User: The target is an outer membrane protein beta-barrel domain-containing protein from Bacteroidales.

Target sequence: MKKFVMMLMLAVFSLGAYAQTQQGQSAVGFNIGYGFDSKNATLGVDYRYCITDAVRLSPSLTYFVKNDNHSTWAIDLNAHYVVKLSEMFGFYPLAGLSLSFWNWDAGHGLSHNETRLGANIGLGGEVYATDNLSIGLEVKYNIIKDFDQAMLGVRVGYSF

Starting minibinder: DYYEVALKALKAFLSILYSLEADVDDDEDDEMKSFVLAMLSFAISFVKYGIKVAEEEKEKEENQ

Co-folded model of the target and the binder:
Amino acid sequence: MKKFVMMLMLAVFSLGAYAQTQQGQSAVGFNIGYGFDSKNATLGVDYRYCITDAVRLSPSLTYFVKNDNHSTWAIDLNAHYVVKLSEMFGFYPLAGLSLSFWNWDAGHGLSHNETRLGANIGLGGEVYATDNLSIGLEVKYNIIKDFDQAMLGVRVGYSF
Amino acid sequence: DYYEVALKALKAFLSILYSLEADVDDDEDDEMKSFVLAMLSFAISFVKYGIKVAEEEKEKEENQ
Repeated sequence: MKKFVMMLMLAVFSLGAYAQTQQGQSAVGFNIGYGFDSKNATLGVDYRYCITDAVRLSPSLTYFVKNDNHSTWAIDLNAHYVVKLSEMFGFYPLAGLSLSFWNWDAGHGLSHNETRLGANIGLGGEVYATDNLSIGLEVKYNIIKDFDQAMLGVRVGYSF
Repeated sequence: DYYEVALKALKAFLSILYSLEADVDDDEDDEMKSFVLAMLSFAISFVKYGIKVAEEEKEKEENQ
């Protein structure tokens, strides 16, 4: 396991970075993650748009892979401030809003739908693996009444 | 200093990841433990690389 992670990092570092975060650049991404209080794996997709060379907006959709009887989805809108530390590595503080949709099926036609508004604060890192491909990592704290939690995600993105 | 702030942020990031790793190690009931520990191991290595990059770029700035 540890050797596989090291090999993956070395393979990523063998490629030069391109300006994937210049103003006007778009990206799409897929991520897998984990919520540390809910103990759910997550699956997500996002779109990213660079408003400037540093400021990036990212709408996203996340599905919490669930235990029985619940489904939870989240739609987030996050802003990133991208700090490029080298041609191959950037990191970004982030903040944003989260809108989560909770659906319970309690049987006999009783279903409860709740929508909860929350906020995100976090940090991410990204490696620009090729001209268009990035590998990223995010940790964020999702602030929702009664359900705040730390979340970790690993992302693959394609910039265009 | 730009790189100094970046280093502090990345070191805080690493500290958070170690704390999460310790919490997961203590939880014997988490059926997803292997998955989470693999993610954390990757994340820790990733952030250590970022710290190394920031230190190297800071050193270049100071040597010019």

Reply: All structures and binding effects here are computed by a model, not measured.

User: What does the first round's swap, F35Y in the binder's second helix, do?

Reply: It is computed to be favorable and becomes the working design, the reference for the next swap. F35 rests against target I32. Tyrosine instead lies on target G33, Y34 and A41 and hydrogen-bonds to the G33 backbone. Its hydroxyl probably helps anchor the ring to the strand.

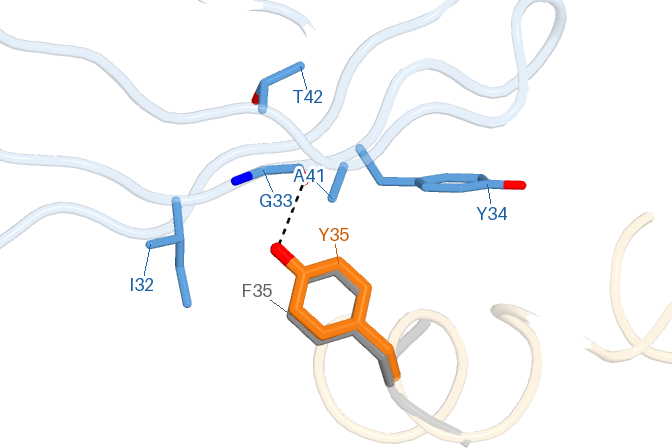
F35Y beside target I32, G33, Y34 and A41, with the old side chain gray, the new one orange and the target blue. Dashes in these pictures mark polar contacts in a single prediction; only those that persist from model to model count as bonds in the text.

User: What about Y2E with L17K, both in the first helix?

Reply: The pair is computed to be strongly unfavorable and is dropped. Binder Y2 covers target V83 and hydrogen-bonds to the K84 backbone, while binder L17 grazes target L137 and L152. The variant has no reliable predicted placement. Charges may suit these greasy spots poorly, but neither swap can be singled out.

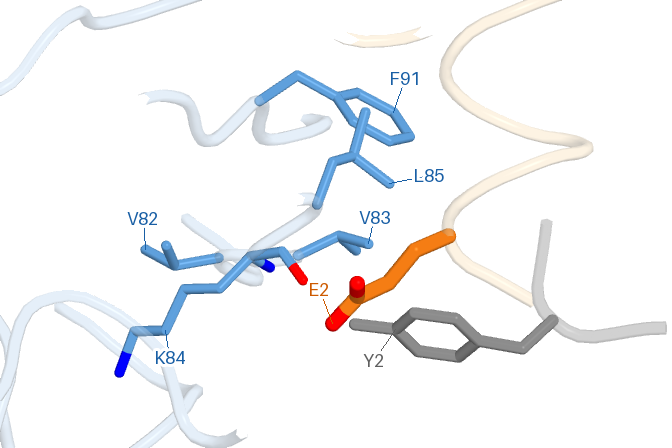
Y2E near target V83, K84 and L85, with the variant laid onto the earlier pose.

User: And L40I, in the second helix?

Reply: This one is computed to be favorable and joins the working design. Leucine touches target F36 and L152, whereas isoleucine keeps only F36. Binder Y35 also shifts from target Y34 toward I32. These contacts don't explain the gain.

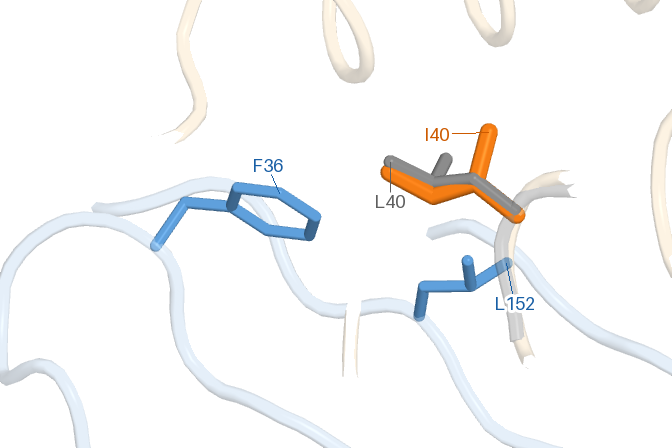
L40I with target F36 and L152.

User: How does F13I in the first helix fare with D25N in the loop?

Reply: Together they are computed to be neutral, so neither is kept. Binder F13 spans target L123, G124, L137 and V139, and isoleucine retains only L123 and V139. N25 gives up aspartate's salt bridge to target K39. Neither the ring nor that charge pair seems essential.

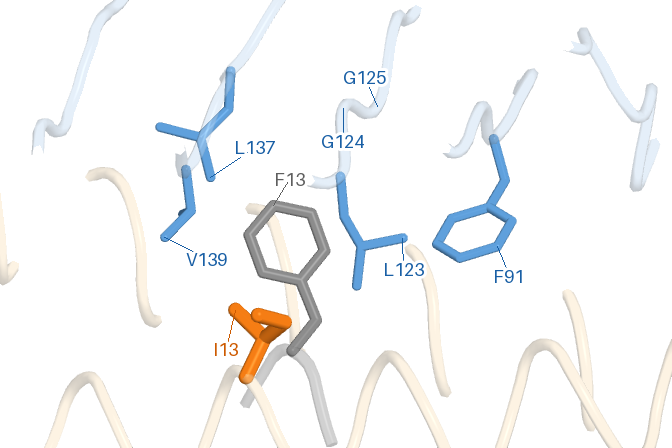
F13I among target L123, G124, L137 and V139.

User: What happens with L10R in the first helix and E28D in the loop?

Reply: The result is computed to be highly unfavorable, and the working design stands. Binder L10 nestles against target F89 and F91, while binder E28 hydrogen-bonds to target Y34 and touches K39. The variant cannot be placed with confidence. Arginine brings charge to an aromatic patch and aspartate shortens the reach to Y34, so either could be responsible.

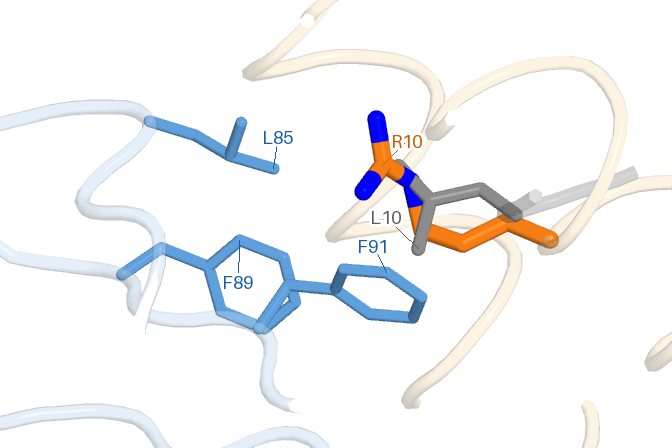
L10R near target L85, F89 and F91.

User: Take Y3N, near the start of the first helix.

Reply: It is computed to be unfavorable and is discarded. The tyrosine leans on target L85, but asparagine only brushes V83, K84 and L85. Neighboring binder Y2 also loses its backbone hydrogen bond. A small polar side chain probably covers this hydrophobic spot too thinly.

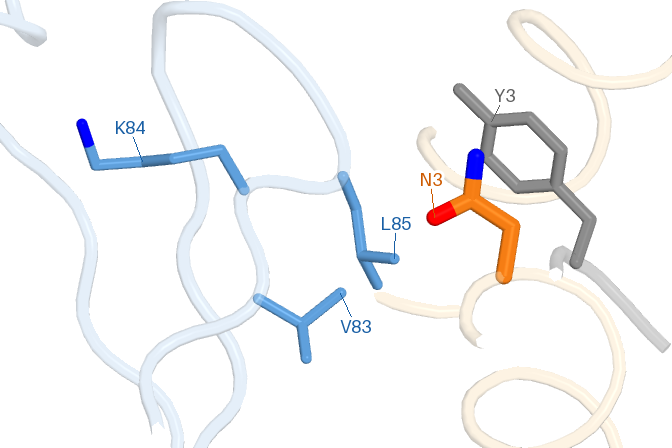
Y3N with target V83, K84 and L85.

User: What about F13N with L17I, a helical turn apart?

Reply: The combination is computed to make little difference and is left out. N13 keeps only target L123 from the ring's broad footprint, and I17 moves from target L152 to V139. Position 13 looks tolerant, although the isoleucine could be compensating.

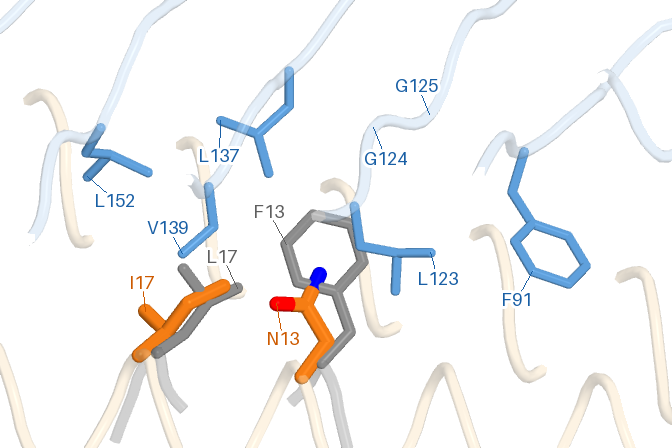
F13N and L17I with target L123, L137, V139 and L152.

User: And Y3N combined with F13N?

Reply: That pairing is computed to be unfavorable, so it goes no further. N3 loses the tyrosine's firm contact with target L85, and N13 merely skims target L123 and V139. Y3N also hurts by itself, so it may account for the decline.

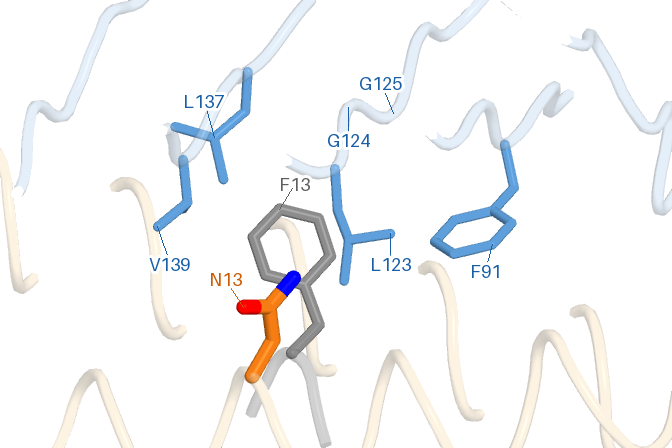
F13N near target L123, G124, L137 and V139.

User: How does Y2K do alone?

Reply: Lysine here is computed to be unfavorable, and Y2 stays. K2 still hydrogen-bonds to the target's K84 backbone but loses the contact with V83. This suggests that covering V83 with a ring matters more than the hydrogen bond.

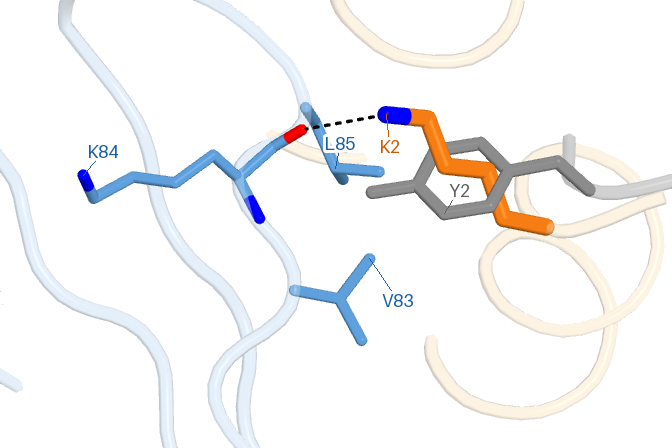
Y2K beside target V83, K84 and L85.

User: What does E28K do in the loop?

Reply: The charge reversal is computed to be unfavorable and is set aside. Glutamate hydrogen-bonds to target Y34 and sits against K39, while lysine finds no lasting partner. It cannot accept that hydrogen bond, and K39 may repel it.

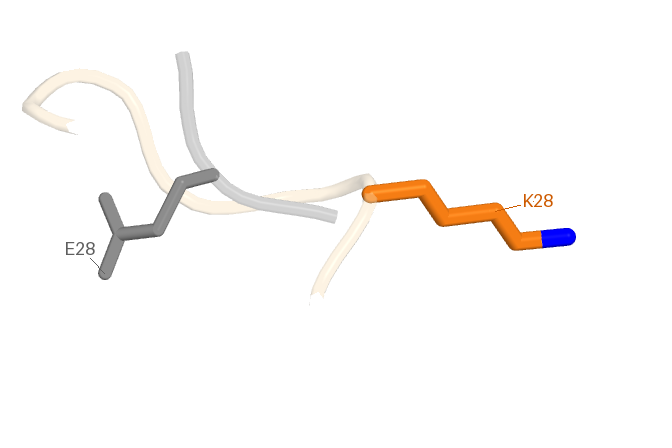
E28K with the old binder laid onto the new pose and no target residue close enough to draw.

User: What about A43G, in the middle of the second helix?

Reply: The swap is computed to be favorable and is carried forward. Alanine touches target L137 and L152, whereas glycine hardly reaches L137. Elsewhere, binder V53 picks up target F89, and binder Y35 trades I32 for Y34. Glycine usually destabilizes helices, but removing the methyl may let this one settle better against the strands.

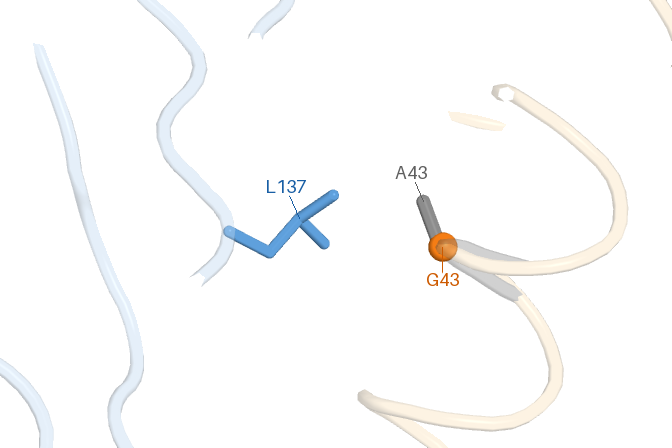
A43G near target L137, with the old binder laid onto the new pose.

User: How about L20V in the first helix with Y49L in the second?

Reply: These two are computed to be very unfavorable, and both are dropped. V20 still meets target F36, but L49 loses the tyrosine's contact with target F89 and only grazes V127. Binder A9, L10 and F13 shed contacts too. The missing ring is a plausible cause, though this round doesn't isolate it.

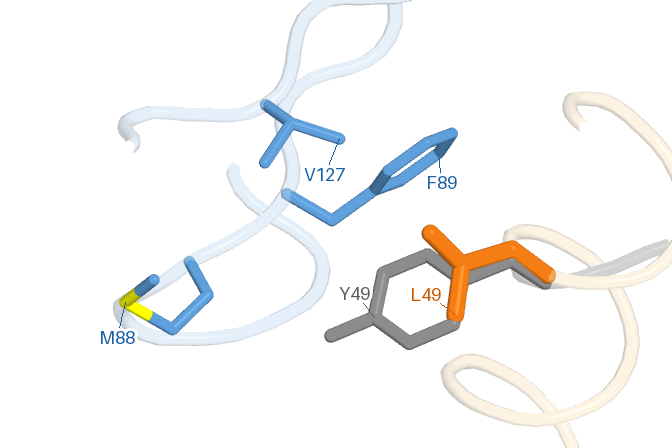
Y49L with target M88, F89 and V127.

User: What comes of A9G with L20M, both in the first helix?

Reply: They are computed to be favorable, and both enter the working design. G9 largely gives up alanine's contact with target F91. M20 keeps leucine's contact with target F36 and adds V139 and L152. Methionine's long, flexible chain may bridge these hydrophobic residues, but the gain belongs to the pair.

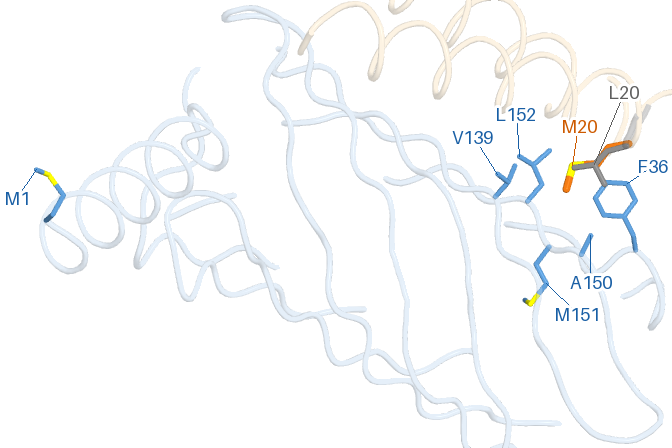
L20M among target F36, V139 and L152.

User: And F13M?

Reply: It is computed to be about neutral, so F13 remains. Methionine preserves the ring's contacts with target F91, L123, G124 and V139, losing only L137. A flexible hydrophobic chain appears to serve about as well here.

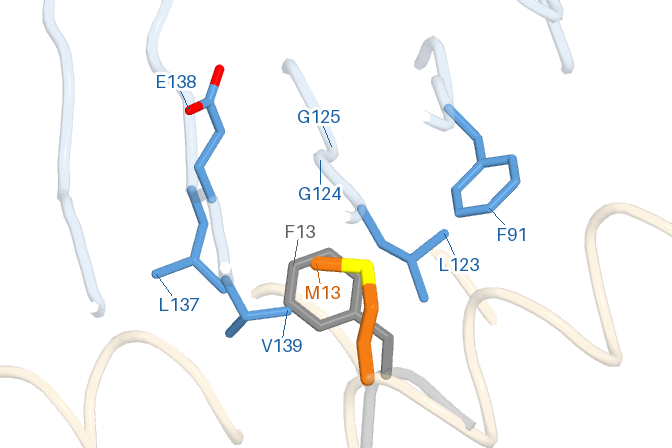
F13M with target F91, L123, L137 and V139.

User: What if the binder's new G9 becomes leucine, G9L?

Reply: That is computed to be unfavorable, and glycine is retained. Leucine presses on target F91, which glycine scarcely touches, yet binder E57 loses target S86. The added bulk may nudge the helices out of position, so more local contact need not help.

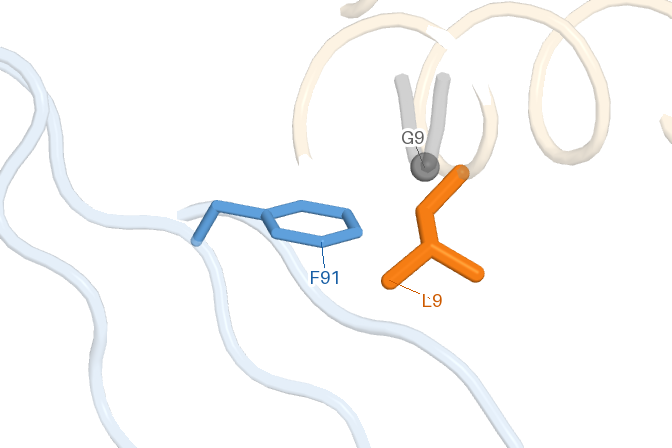
G9L next to target F91.

User: How does V36M fare in the second helix?

Reply: Methionine here is computed to be unfavorable and is not adopted. Both side chains contact target Y34 and F36, but with M36, binder D25 loses its packing against target K39 and binder M32 loses A41. The longer chain may crowd a spot that compact valine already fills.

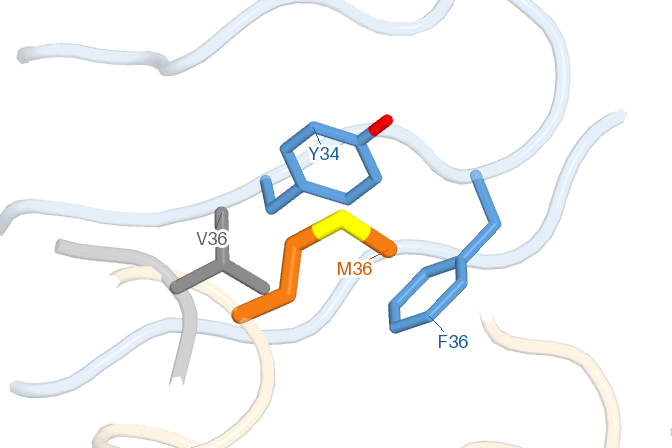
V36M with target Y34 and F36.

User: What about Y2F?

Reply: The effect is computed to be neutral, leaving Y2 in place. Phenylalanine gives up the hydrogen bond to the target's K84 backbone but keeps V83 and adds L85. Together with Y2K, this points to the ring as the useful feature.

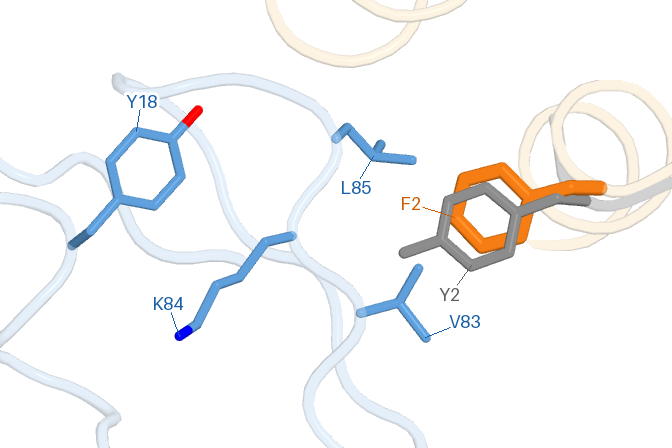
Y2F beside target V83, K84 and L85.

User: Which design is best overall, and what does this target want?

Reply: The best carries A9G, L20M, F35Y, L40I and A43G. It is computed to be far more favorable than the start, with a confidently predicted interface.

Final sequence: DYYEVALKGLKAFLSILYSMEADVDDDEDDEMKSYVLAMISFGISFVKYGIKVAEEEKEKEENQ

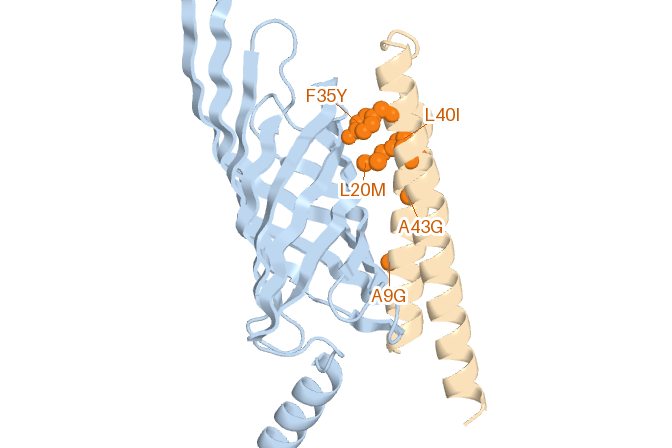
The whole final complex, with the target pale blue, the binder pale orange and side chains that differ from the start as orange spheres.

The predictions favor two helices laying hydrophobic side chains across the target's strands. At one end, they favor rings at binder positions 2 and 3 over target V83 and L85. Binder L10 and Y49 cover the patch around target F89, though each is only swapped alongside another residue. Binder F46, never varied, spans target F89, G125 to V127 and I135 to L137.

At the other end, they favor tyrosine at binder 35 to bond with the target's G33 backbone, valine at 36 and isoleucine at 40 against target F36, and glutamate at 28 toward target Y34. Methionine at 20, introduced with glycine at 9, links target F36, V139 and L152. Glycine is preferred at 43, while position 13 tolerates several side chains despite its many contacts.

The predictions argue against trading the rings at 2 and 3 for charged or small polar residues, placing a positive charge at 28, or adding bulk at 9 and 36. Less certainly, they also disfavor charges at 10 and 17 and losing the ring at 49.